# Mutating a nanobody against a PemK/MazF family toxin

The target was a bacterial PemK/MazF family toxin from a type II toxin-antitoxin system: MTSRSPSPPAPAPSCLPTSRRKPGPAPWVSTKARPGEVWFADLGLAAKNRPVLVLAVPNENDARSLVVVAPLTSQIRNLRGEVALGPLPWLPKLSAVNVQGLASFDPSYLARKMGQLDSRRLAAVKDALRDLLDL

The starting binder was a 121-residue nanobody: QVQLQESGGGLVQAGGSLRLSCAASGRTSGILRMGWFRQAPGTEREFVAAIFWRVGDTYYADSVKGRFTISIDKAKNTVYLQMNSLKPEDTAVYYCAALVPINRFSPLEYWGQGTQVTVSS

The two are predicted to dock like this:
């Protein structure tokens, strides 16, 4: 037996509590995203990397651990559901939040925190989202 | 299907350095992140460091910041962990891991077999 893996802790995985209460091994991300933050996201092969606004995060006890986001777009067309952000020092291109792009994905796809919207900008996004969802 | 093979573990004196390597093989084109975790006897496996394959962003546990550096060589499908200023508390089995999306909602995790790092006083 090589030094790579001593055999003594093999029974530890058989002693695991139900894995349904904890998603897999320890989280891959050391920081928790919070609502109102803008993160650069990497969705893998087919999807473009892009900034997303975090709108909701899972609670500790949620069985499904997804973040709810709306993407940013630099192609601002002043369409319904676009909320222009104006200049922000941490945002390299003038952008809008596209609430019609509302989506969810695994939090592990959030790569880097870019910044946080102030309360006025976040309120504007929430208003656009309420209008979209007829709430 | 991704297979991960760690190497570079061993015995080192406190204050010393080691570099761990983890080579990925199989269907590696979909890897989103690779990372290192560690587990000391009697403890839960803990996060050490991770890197996003395409964008290159890195993350570190507070206990290793400033001492450990994660990096990749995409041509070799290999992730490295440079461990400097090692302490006895760093003694653990170090596991390489890869995260591969199935879709936007469900990533798969792949794990290596682990490599022992022992830091003596």
């Amino acid at each position: 037996m090589t030094s790579r893996s001593p055999s003594p802790p093999a029974p530890a995985p058989s002693c695991l509590p139900t894995s349904r209460r904890k998603p897999g091994p320890a989280p891959w991300v050391s920081t928790k995203a919070r609502p109102g933050e803008v993160w650069f996201a990497d969705l893998g092969l087919a999807a473009k990397n892009r900034p997303v606004l975090v709108l909701a995060v899972p609670n500790e006890n949620d069985a499904r651990s997804l973040v709810v986001v709306a993407p940013l777009t630099s192609q601002i067309r002043n369409l319904r559901g676009e909320v222009a952000l104006g200049p922000l020092p941490w945002l390299p291109k003038l952008s809008a939040v596209n609430v019609q792009g509302l989506a969810s994905f695994d939090p592990s796809y959030l790569a880097r925190k870019m910044g946080q919207l102030d309360s006025r900008r976040l309120a504007a996004v929430k208003d656009a989202l309420r209008d979209l969802l007829d709430l | 299907q991704v297979q991960l093979q760690e190497s570079g573990g061993g015995l080192v004196q406190a204050g010393g350095s080691l570099r761990l390597s983890c080579a990925a093989s199989g269907r590696t084109s979909g890897i989103l992140r690779m990372g290192w975790f560690r587990q000391a006897p009697g403890t839960e496996r803990e996060f050490v460091a991770a890197i996003f394959w395409r964008v290159g962003d890195t993350y570190y546990a507070d206990s290793v910041k400033g001492r450990f550096t994660i990096s990749i060589d995409k041509a070799k499908n290999t992730v490295y962990l440079q461990m400097n200023s090692l302490k006895p508390e760093d003694t653990a089995v170090y596991y390489c891991a890869a995260l591969v999306p199935i879709n936007r909602f469900s990533p798969l995790e792949y794990w290596g077999q682990g490599t022992q790092v022992t830091v003596s006083s």

Every complex described here was modelled, and every binding outcome was predicted from those models rather than measured. Numbering runs sequentially along each chain, without an antibody scheme, and residues belong to the binder unless marked as the target's.

The site combined loops, strands and a short helical stretch. Target Trp28, on a loop, lay against Arg33, Phe37, Phe47, Ala97 and Leu99 and hydrogen-bonded to Glu109. Target Tyr109, in the helix, met Leu32, Phe52, Pro101 and Pro107. CDR2 supplied salt bridges from Arg54 to target Asp42 and from Asp57 to target Arg112.

## Round 1: Gly30Tyr and Phe105Tyr

Together, Gly30Tyr and Phe105Tyr were predicted to favor complex formation. In CDR1, Tyr30 only grazed target Leu45, as glycine had, and in CDR3, Tyr105 kept the aromatic packing against target Leu66. The pose shifted and Arg33 gained packing against target Ser108, but the mutated residues' own contacts did not explain the improvement. Both mutations were carried forward.

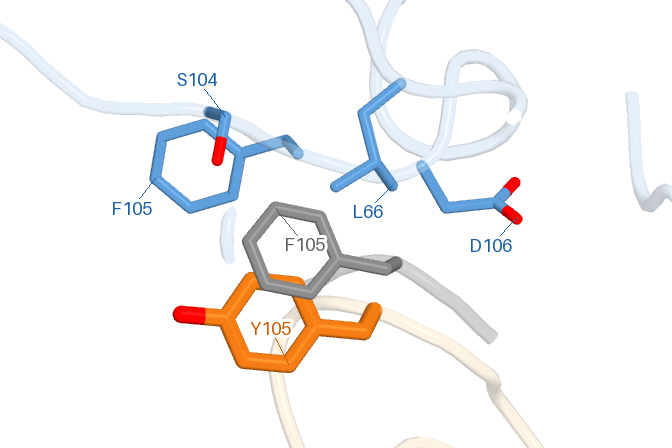
Phe105Tyr is shown with the old side chain in gray, the new one in orange, and target Leu66, Ser104, Phe105 and Asp106 in blue. Each close-up shows one of several predicted models, with close polar atoms joined by dashes; the text counts only contacts that most of the models share.

## Round 2: Arg33Tyr and Arg104Thr

In the models, the Arg33Tyr and Arg104Thr variant engaged the target far less strongly than the running best did. Arg33 had lain against target Trp28 and Ser108, hydrogen-bonding to the latter's backbone. Arg104 had touched target Phe105 and paired backbones with target Asp106. The variant had no reliable pose and was dropped; perhaps neither replacement could match arginine's flexible reach.

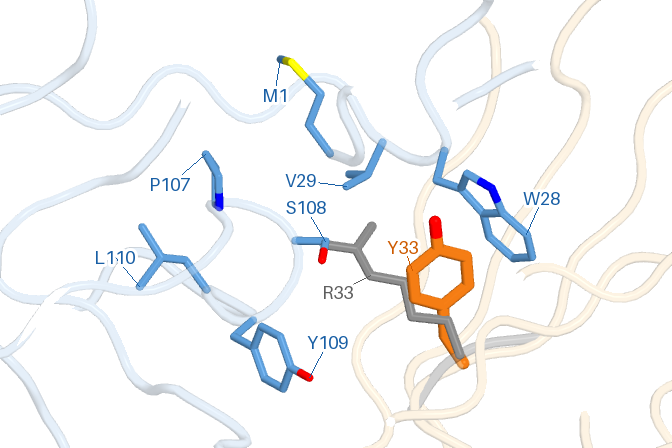
Arg33Tyr is laid onto the earlier pose, near target Trp28, Val29 and Ser108.

## Round 3: Phe52Asn, Tyr105Ile and Glu109Asp

With Phe52Asn, Tyr105Ile and Glu109Asp, binding was expected to stay about level with the running best. Phe52 had packed against target Asp42, Leu110 and Ala111, whereas Asn52 only brushed the last. In the shifted pose, Ile105 still met target Leu66 and added a backbone hydrogen bond with target Asp106, while Asp109 kept the hydrogen bond to target Trp28 and added packing there. Gains may have offset losses. The running best was unchanged.

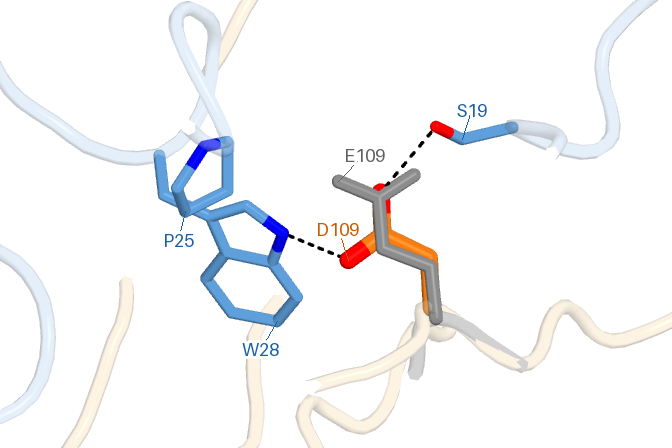
Glu109Asp is shown near target Pro25 and Trp28, with the old binder laid onto the new pose.

## Round 4: Arg54Tyr and Pro107Asp

Once the binder acquired Arg54Tyr and Pro107Asp, the complex was predicted to be far less stable, and no dependable pose emerged. Tyrosine could not reproduce the salt bridge from Arg54 to target Asp42. Aspartate removed the proline ring that had rested on target Asp106 and Tyr109, and may have brought like charges together. Either could have caused the loss, and neither was kept.

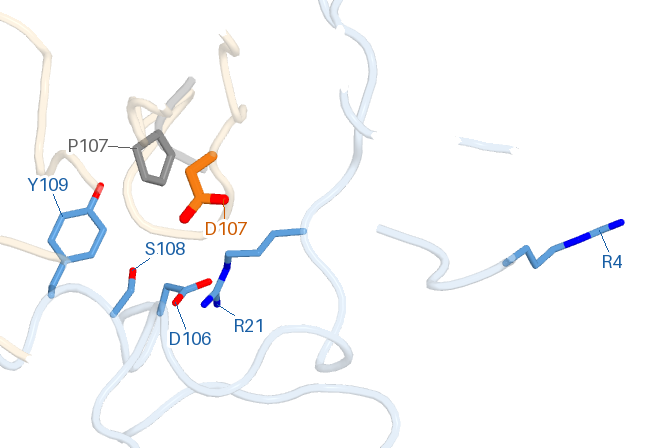
Pro107Asp appears beside target Asp106, Ser108 and Tyr109.

## Round 5: Leu32Trp and Phe52Tyr

Applied to the running best, Leu32Trp and Phe52Tyr strongly disfavored predicted binding. Leu32 had fitted against target Asp42 and Tyr109, and Phe52 against target Asp42, Leu110 and Ala111. Enlarging both might have crowded this shared patch, but the variant could not be placed with confidence, so the cause stayed uncertain. The pair was discarded.

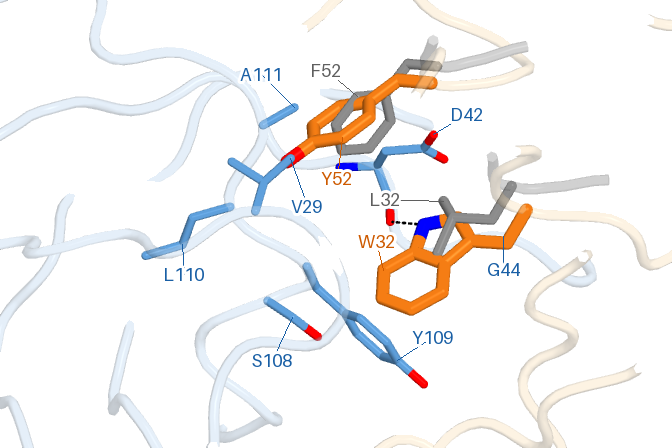
Phe52Tyr and Leu32Trp are shown among target Asp42, Tyr109, Leu110 and Ala111.

## Round 6: Leu32Asn and Leu108Asp

When Leu32Asn and Leu108Asp were made, predicted binding was better. Asn32 gave up leucine's contact with target Tyr109 but stayed against target Asp42 and hydrogen-bonded to its backbone, a role suited to a small amide. Position 108 made no lasting contact before or after.

As the pose shifted, Val55 met target Arg112 and Pro101 met target Leu43 and Gly44, while Tyr59 lost its hydrogen bond to the backbone of target Ala111. Both mutations entered the running best, with their contributions unresolved.

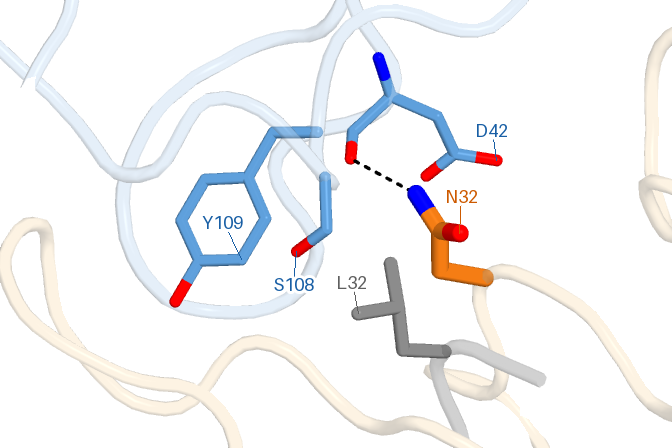
Leu32Asn is drawn with target Asp42, Ser108 and Tyr109.

## Round 7: Pro101Ile and Arg104Tyr

Pro101Ile with Arg104Tyr was predicted to disfavor complex formation heavily. Pro101 had nestled against target Leu43, Gly44 and Tyr109, and the backbones at 101 and 104 had hydrogen-bonded to target Leu45 and Asp106, respectively. Such bonds depend on loop shape, which the mutations may have disturbed. No convincing pose was found, and the running best stood.

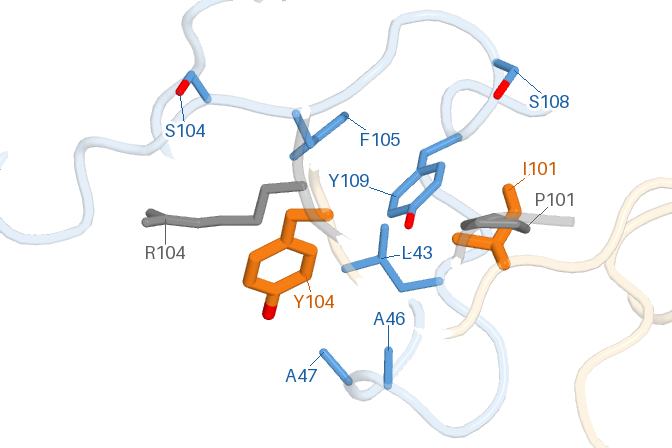
Arg104Tyr and Pro101Ile appear near target Leu43, Phe105 and Tyr109.

## Round 8: Asp57Asn and Pro107Asn

The Asp57Asn and Pro107Asn variant was computed to engage the target far less strongly than the running best did. Asn57 kept aspartate's size but lacked the charge that had paired with target Arg112, while Asn107 lacked the ring that had met target Asp106 and Tyr109. Either loss could have mattered. The variant gave no trustworthy pose and was set aside.

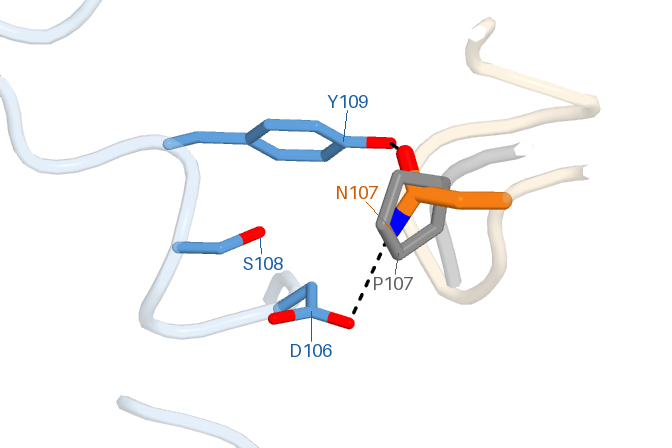
Pro107Asn is shown beside target Asp106, Ser108 and Tyr109.

## Round 9: Asp57Asn and Pro107Glu

With Asp57Asn and Pro107Glu, binding was expected to fall far below that of the running best, again without a reliable pose. Glutamate may have been repelled by target Asp106. However, this round and the previous one shared Asp57Asn, so the missing salt bridge to target Arg112 could also have explained both. Neither mutation was retained.

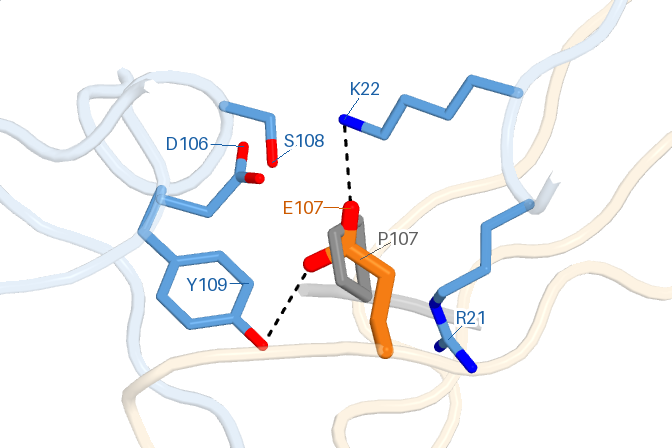
Pro107Glu is drawn with target Arg21, Asp106 and Tyr109.

## Round 10: Leu99Arg and Tyr110Lys

After the binder acquired Leu99Arg and Tyr110Lys, the modelled complex was less stable. Arg99 preserved leucine's contact with target Trp28 and added a hydrogen bond to target Ser108, but Lys110 lost tyrosine's packing against target Thr18. The new bond apparently could not repay that loss, or the possible cost of burying a charge among nonpolar side chains. Both were rejected.

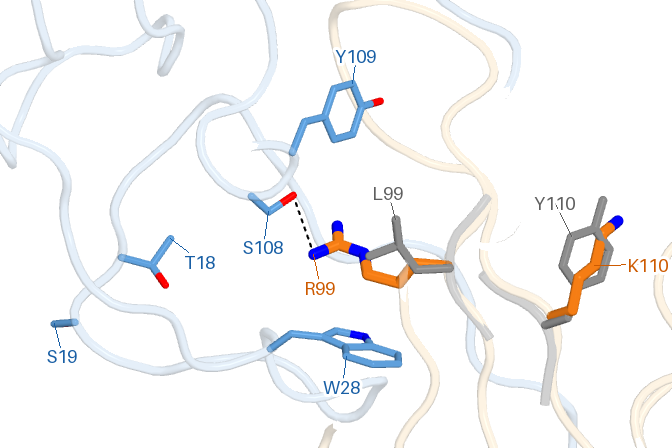
Leu99Arg and Tyr110Lys are shown with target Thr18, Trp28 and Ser108.

## Round 11: Tyr59Lys and Tyr110Val

Introduced into the running best, Tyr59Lys and Tyr110Val disfavored computed binding. Tyr59 had leaned on target Thr31 and Tyr110 on target Thr18, and neither replacement held a steady contact. The pose moved, bringing Arg54 against target Gly44 but costing packing at Tyr30, Asn32 and Val55. This thinner interface plausibly explained the decline, and the pair was dropped.

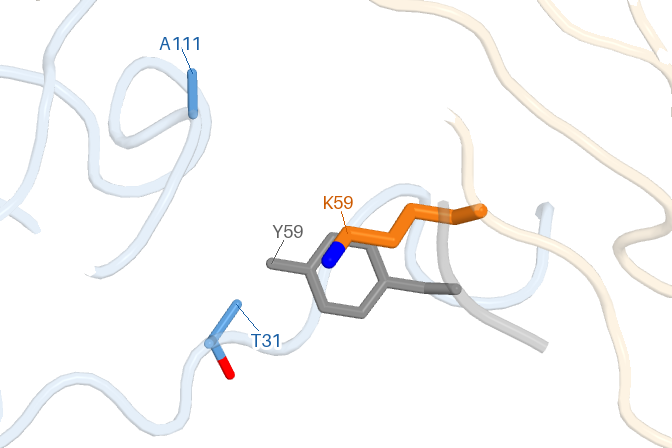
Tyr59Lys appears near target Thr31 and Ala111.

## Round 12: Gly35Tyr and Asn103Leu

When Gly35Tyr and Asn103Leu were made, predicted binding was far poorer, with no credible pose. Gly35 had lightly touched target Trp28, so a tyrosine there may have filled space that the indole ring needed. Asn103 had bonded to target Tyr109 through its own backbone, making any effect of leucine harder to explain. Neither was carried forward.

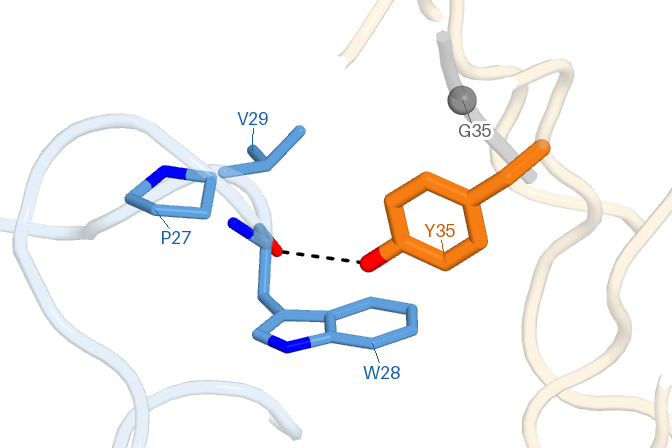
Gly35Tyr is shown beside target Pro27, Trp28 and Val29.

## Round 13: Asn32Glu and Arg54His

Asn32Glu and Arg54His together were predicted to disfavor complex formation sharply. Both original residues had contacted target Asp42, with Asn32 bonding to its backbone and Arg54 pairing with its charge. Adding an acid while largely removing a positive charge probably made this patch repulsive, although no secure pose was available to confirm it. The running best stayed in place.

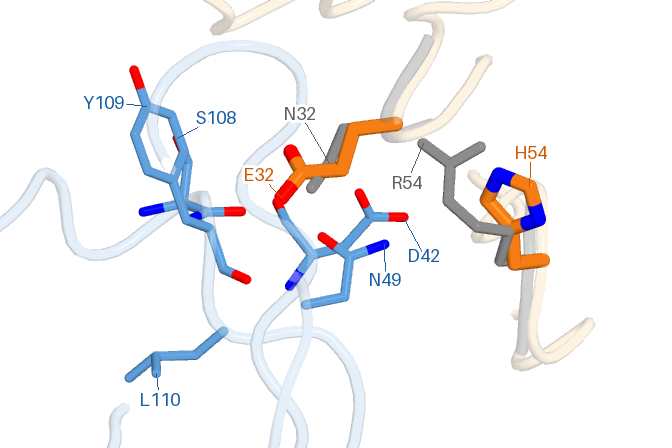
Asn32Glu and Arg54His are laid onto the earlier pose, near target Asp42, Asn49 and Tyr109.

## Round 14: Leu99Pro and Arg104Gln

As modelled, the Leu99Pro and Arg104Gln variant engaged the target much more weakly than the running best did. Proline may have distorted the base of CDR3, where Leu99 had packed against target Trp28. Glutamine could in principle have kept the backbone bond to target Asp106, but perhaps fitted target Phe105 less well. The pose was unresolved and the variant was discarded.

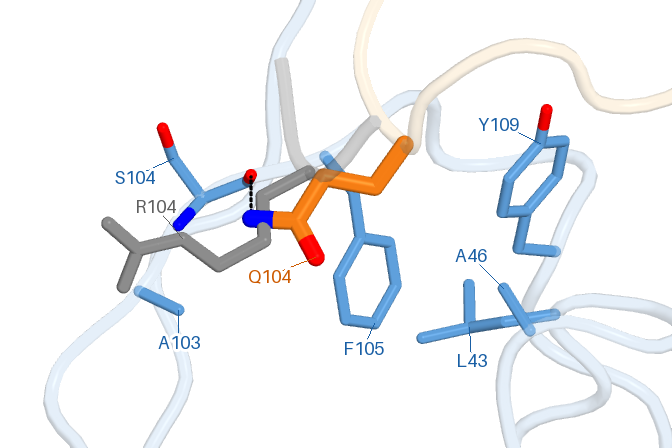
Arg104Gln is drawn with target Leu43, Phe105 and Tyr109.

## Round 15: Tyr30Thr and Pro107Lys

With Tyr30Thr and Pro107Lys, binding was expected to decrease relative to the running best. Tyr30 by then lay against target Gly44 and Leu45, which Thr30 did not hold. Lys107 formed a salt bridge with target Asp106 and touched target Ser108, but left target Tyr109. In the altered pose, Tyr59 gained packing while Asn32 and Val55 lost some. The charge pair seemed insufficient compensation, and neither mutation was kept.

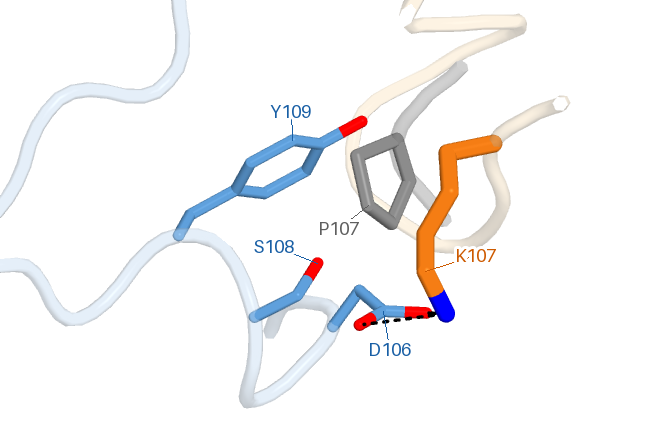
Pro107Lys appears beside target Asp106, Ser108 and Tyr109.

## Round 16: Phe52Tyr, Asp57Thr and Tyr59Asn

Once the binder acquired Phe52Tyr, Asp57Thr and Tyr59Asn, all in CDR2, the complex was predicted to be more stable. Phe52 had been packing only against target Ala111; Tyr52 also reached target Ser108 and Leu110 and hydrogen-bonded to both backbones. Thr57 exchanged the salt bridge with target Arg112 for a hydrogen bond to the backbone of target Ala111, and position 59 moved from target Thr31 to target Val29. As the pose shifted, Arg33 left target Ser108 and bonded to target Ser30 and the backbone of target Val29.

The new hydroxyls plausibly suited the target's exposed backbone, though no mutation was isolated. Phe52Tyr had also featured in round 5, suggesting that Leu32Trp or the different surroundings caused that decline. All three were carried forward.

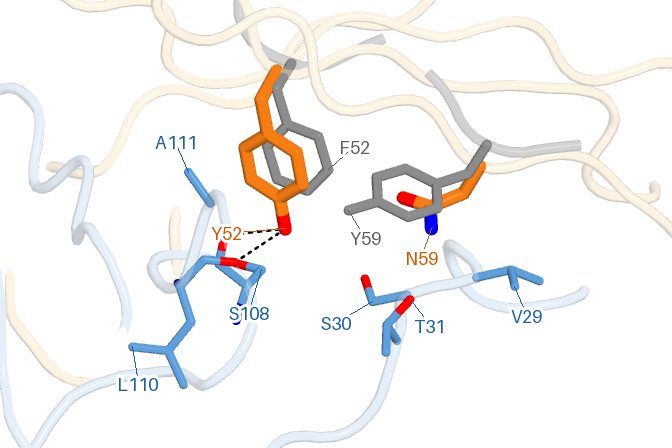
Phe52Tyr and Tyr59Asn are shown with target Val29, Thr31, Ser108, Leu110 and Ala111.

## Round 17: Tyr30Gly and Asn32Leu

Applied to the running best, Tyr30Gly and Asn32Leu favored predicted binding. Both restored starting residues. Gly30 only skimmed target Gly44 and Leu45, while Leu32 stayed against target Asp42 and traded the hydrogen bond there for packing against target Tyr109. The pose shifted, and Pro101 lost its backbone bond with target Leu45. Nonpolar packing at 32 may have become more valuable beside the remodelled CDR2, or Leu108Asp may have driven the gain in round 6. Both reversions were kept.

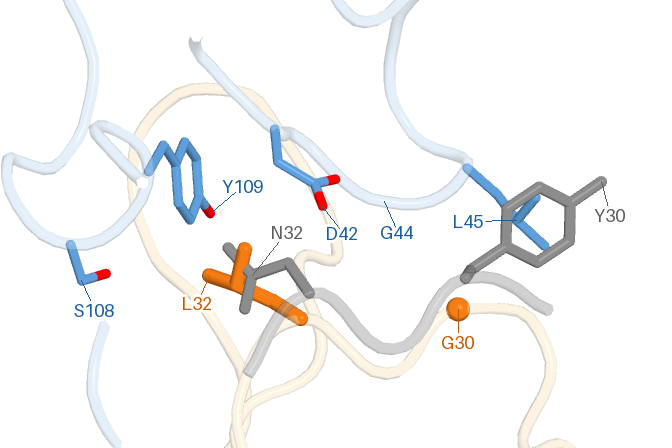
Asn32Leu and Tyr30Gly appear with target Asp42, Gly44, Leu45 and Tyr109.

## The best design

Round 17 gave the best design overall: QVQLQESGGGLVQAGGSLRLSCAASGRTSGILRMGWFRQAPGTEREFVAAIYWRVGTTNYADSVKGRFTISIDKAKNTVYLQMNSLKPEDTAVYYCAALVPINRYSPDEYWGQGTQVTVSS

It differed from the start by Phe52Tyr, Asp57Thr, Tyr59Asn, Phe105Tyr and Leu108Asp. Its predicted binding was far better than the starting binder's, and its interface was modelled with confidence.

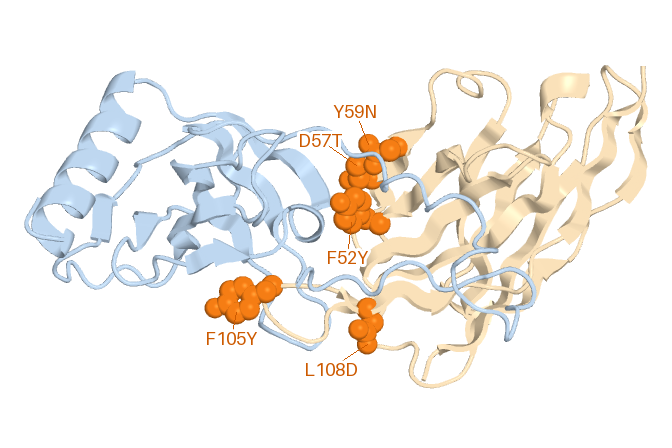
The final complex is shown with the target in pale blue, the binder in pale orange and the side chains that differ from the start as orange spheres.

## What the target wanted from a binder

The predictions favored close packing around target Trp28 and Tyr109. The tryptophan was held by Arg33, Phe37, Phe47, Ala50, Ala97 and Leu99, with a hydrogen bond from an acid at 109. The tyrosine was met by compact nonpolar residues: Leu32, Pro101 and Pro107. Elsewhere, a large side chain at 105 covered target Leu66.

Among polar contacts, the models favored Arg54 opposite target Asp42, Arg104 pairing backbones with target Asp106, and a CDR2 combining Tyr52 and Thr57, both bonded to target backbone, with a smaller Asn59. In that combination, the salt bridge to target Arg112 was dispensable.

The predictions argued against very bulky residues at 32 or 35, added acids near target Asp42 or Asp106, and replacing Leu99, Tyr110, the CDR3 prolines or the arginines at 33, 54 and 104. Because every mutation was tested alongside others, these cautions applied more firmly to the combinations than to any single position.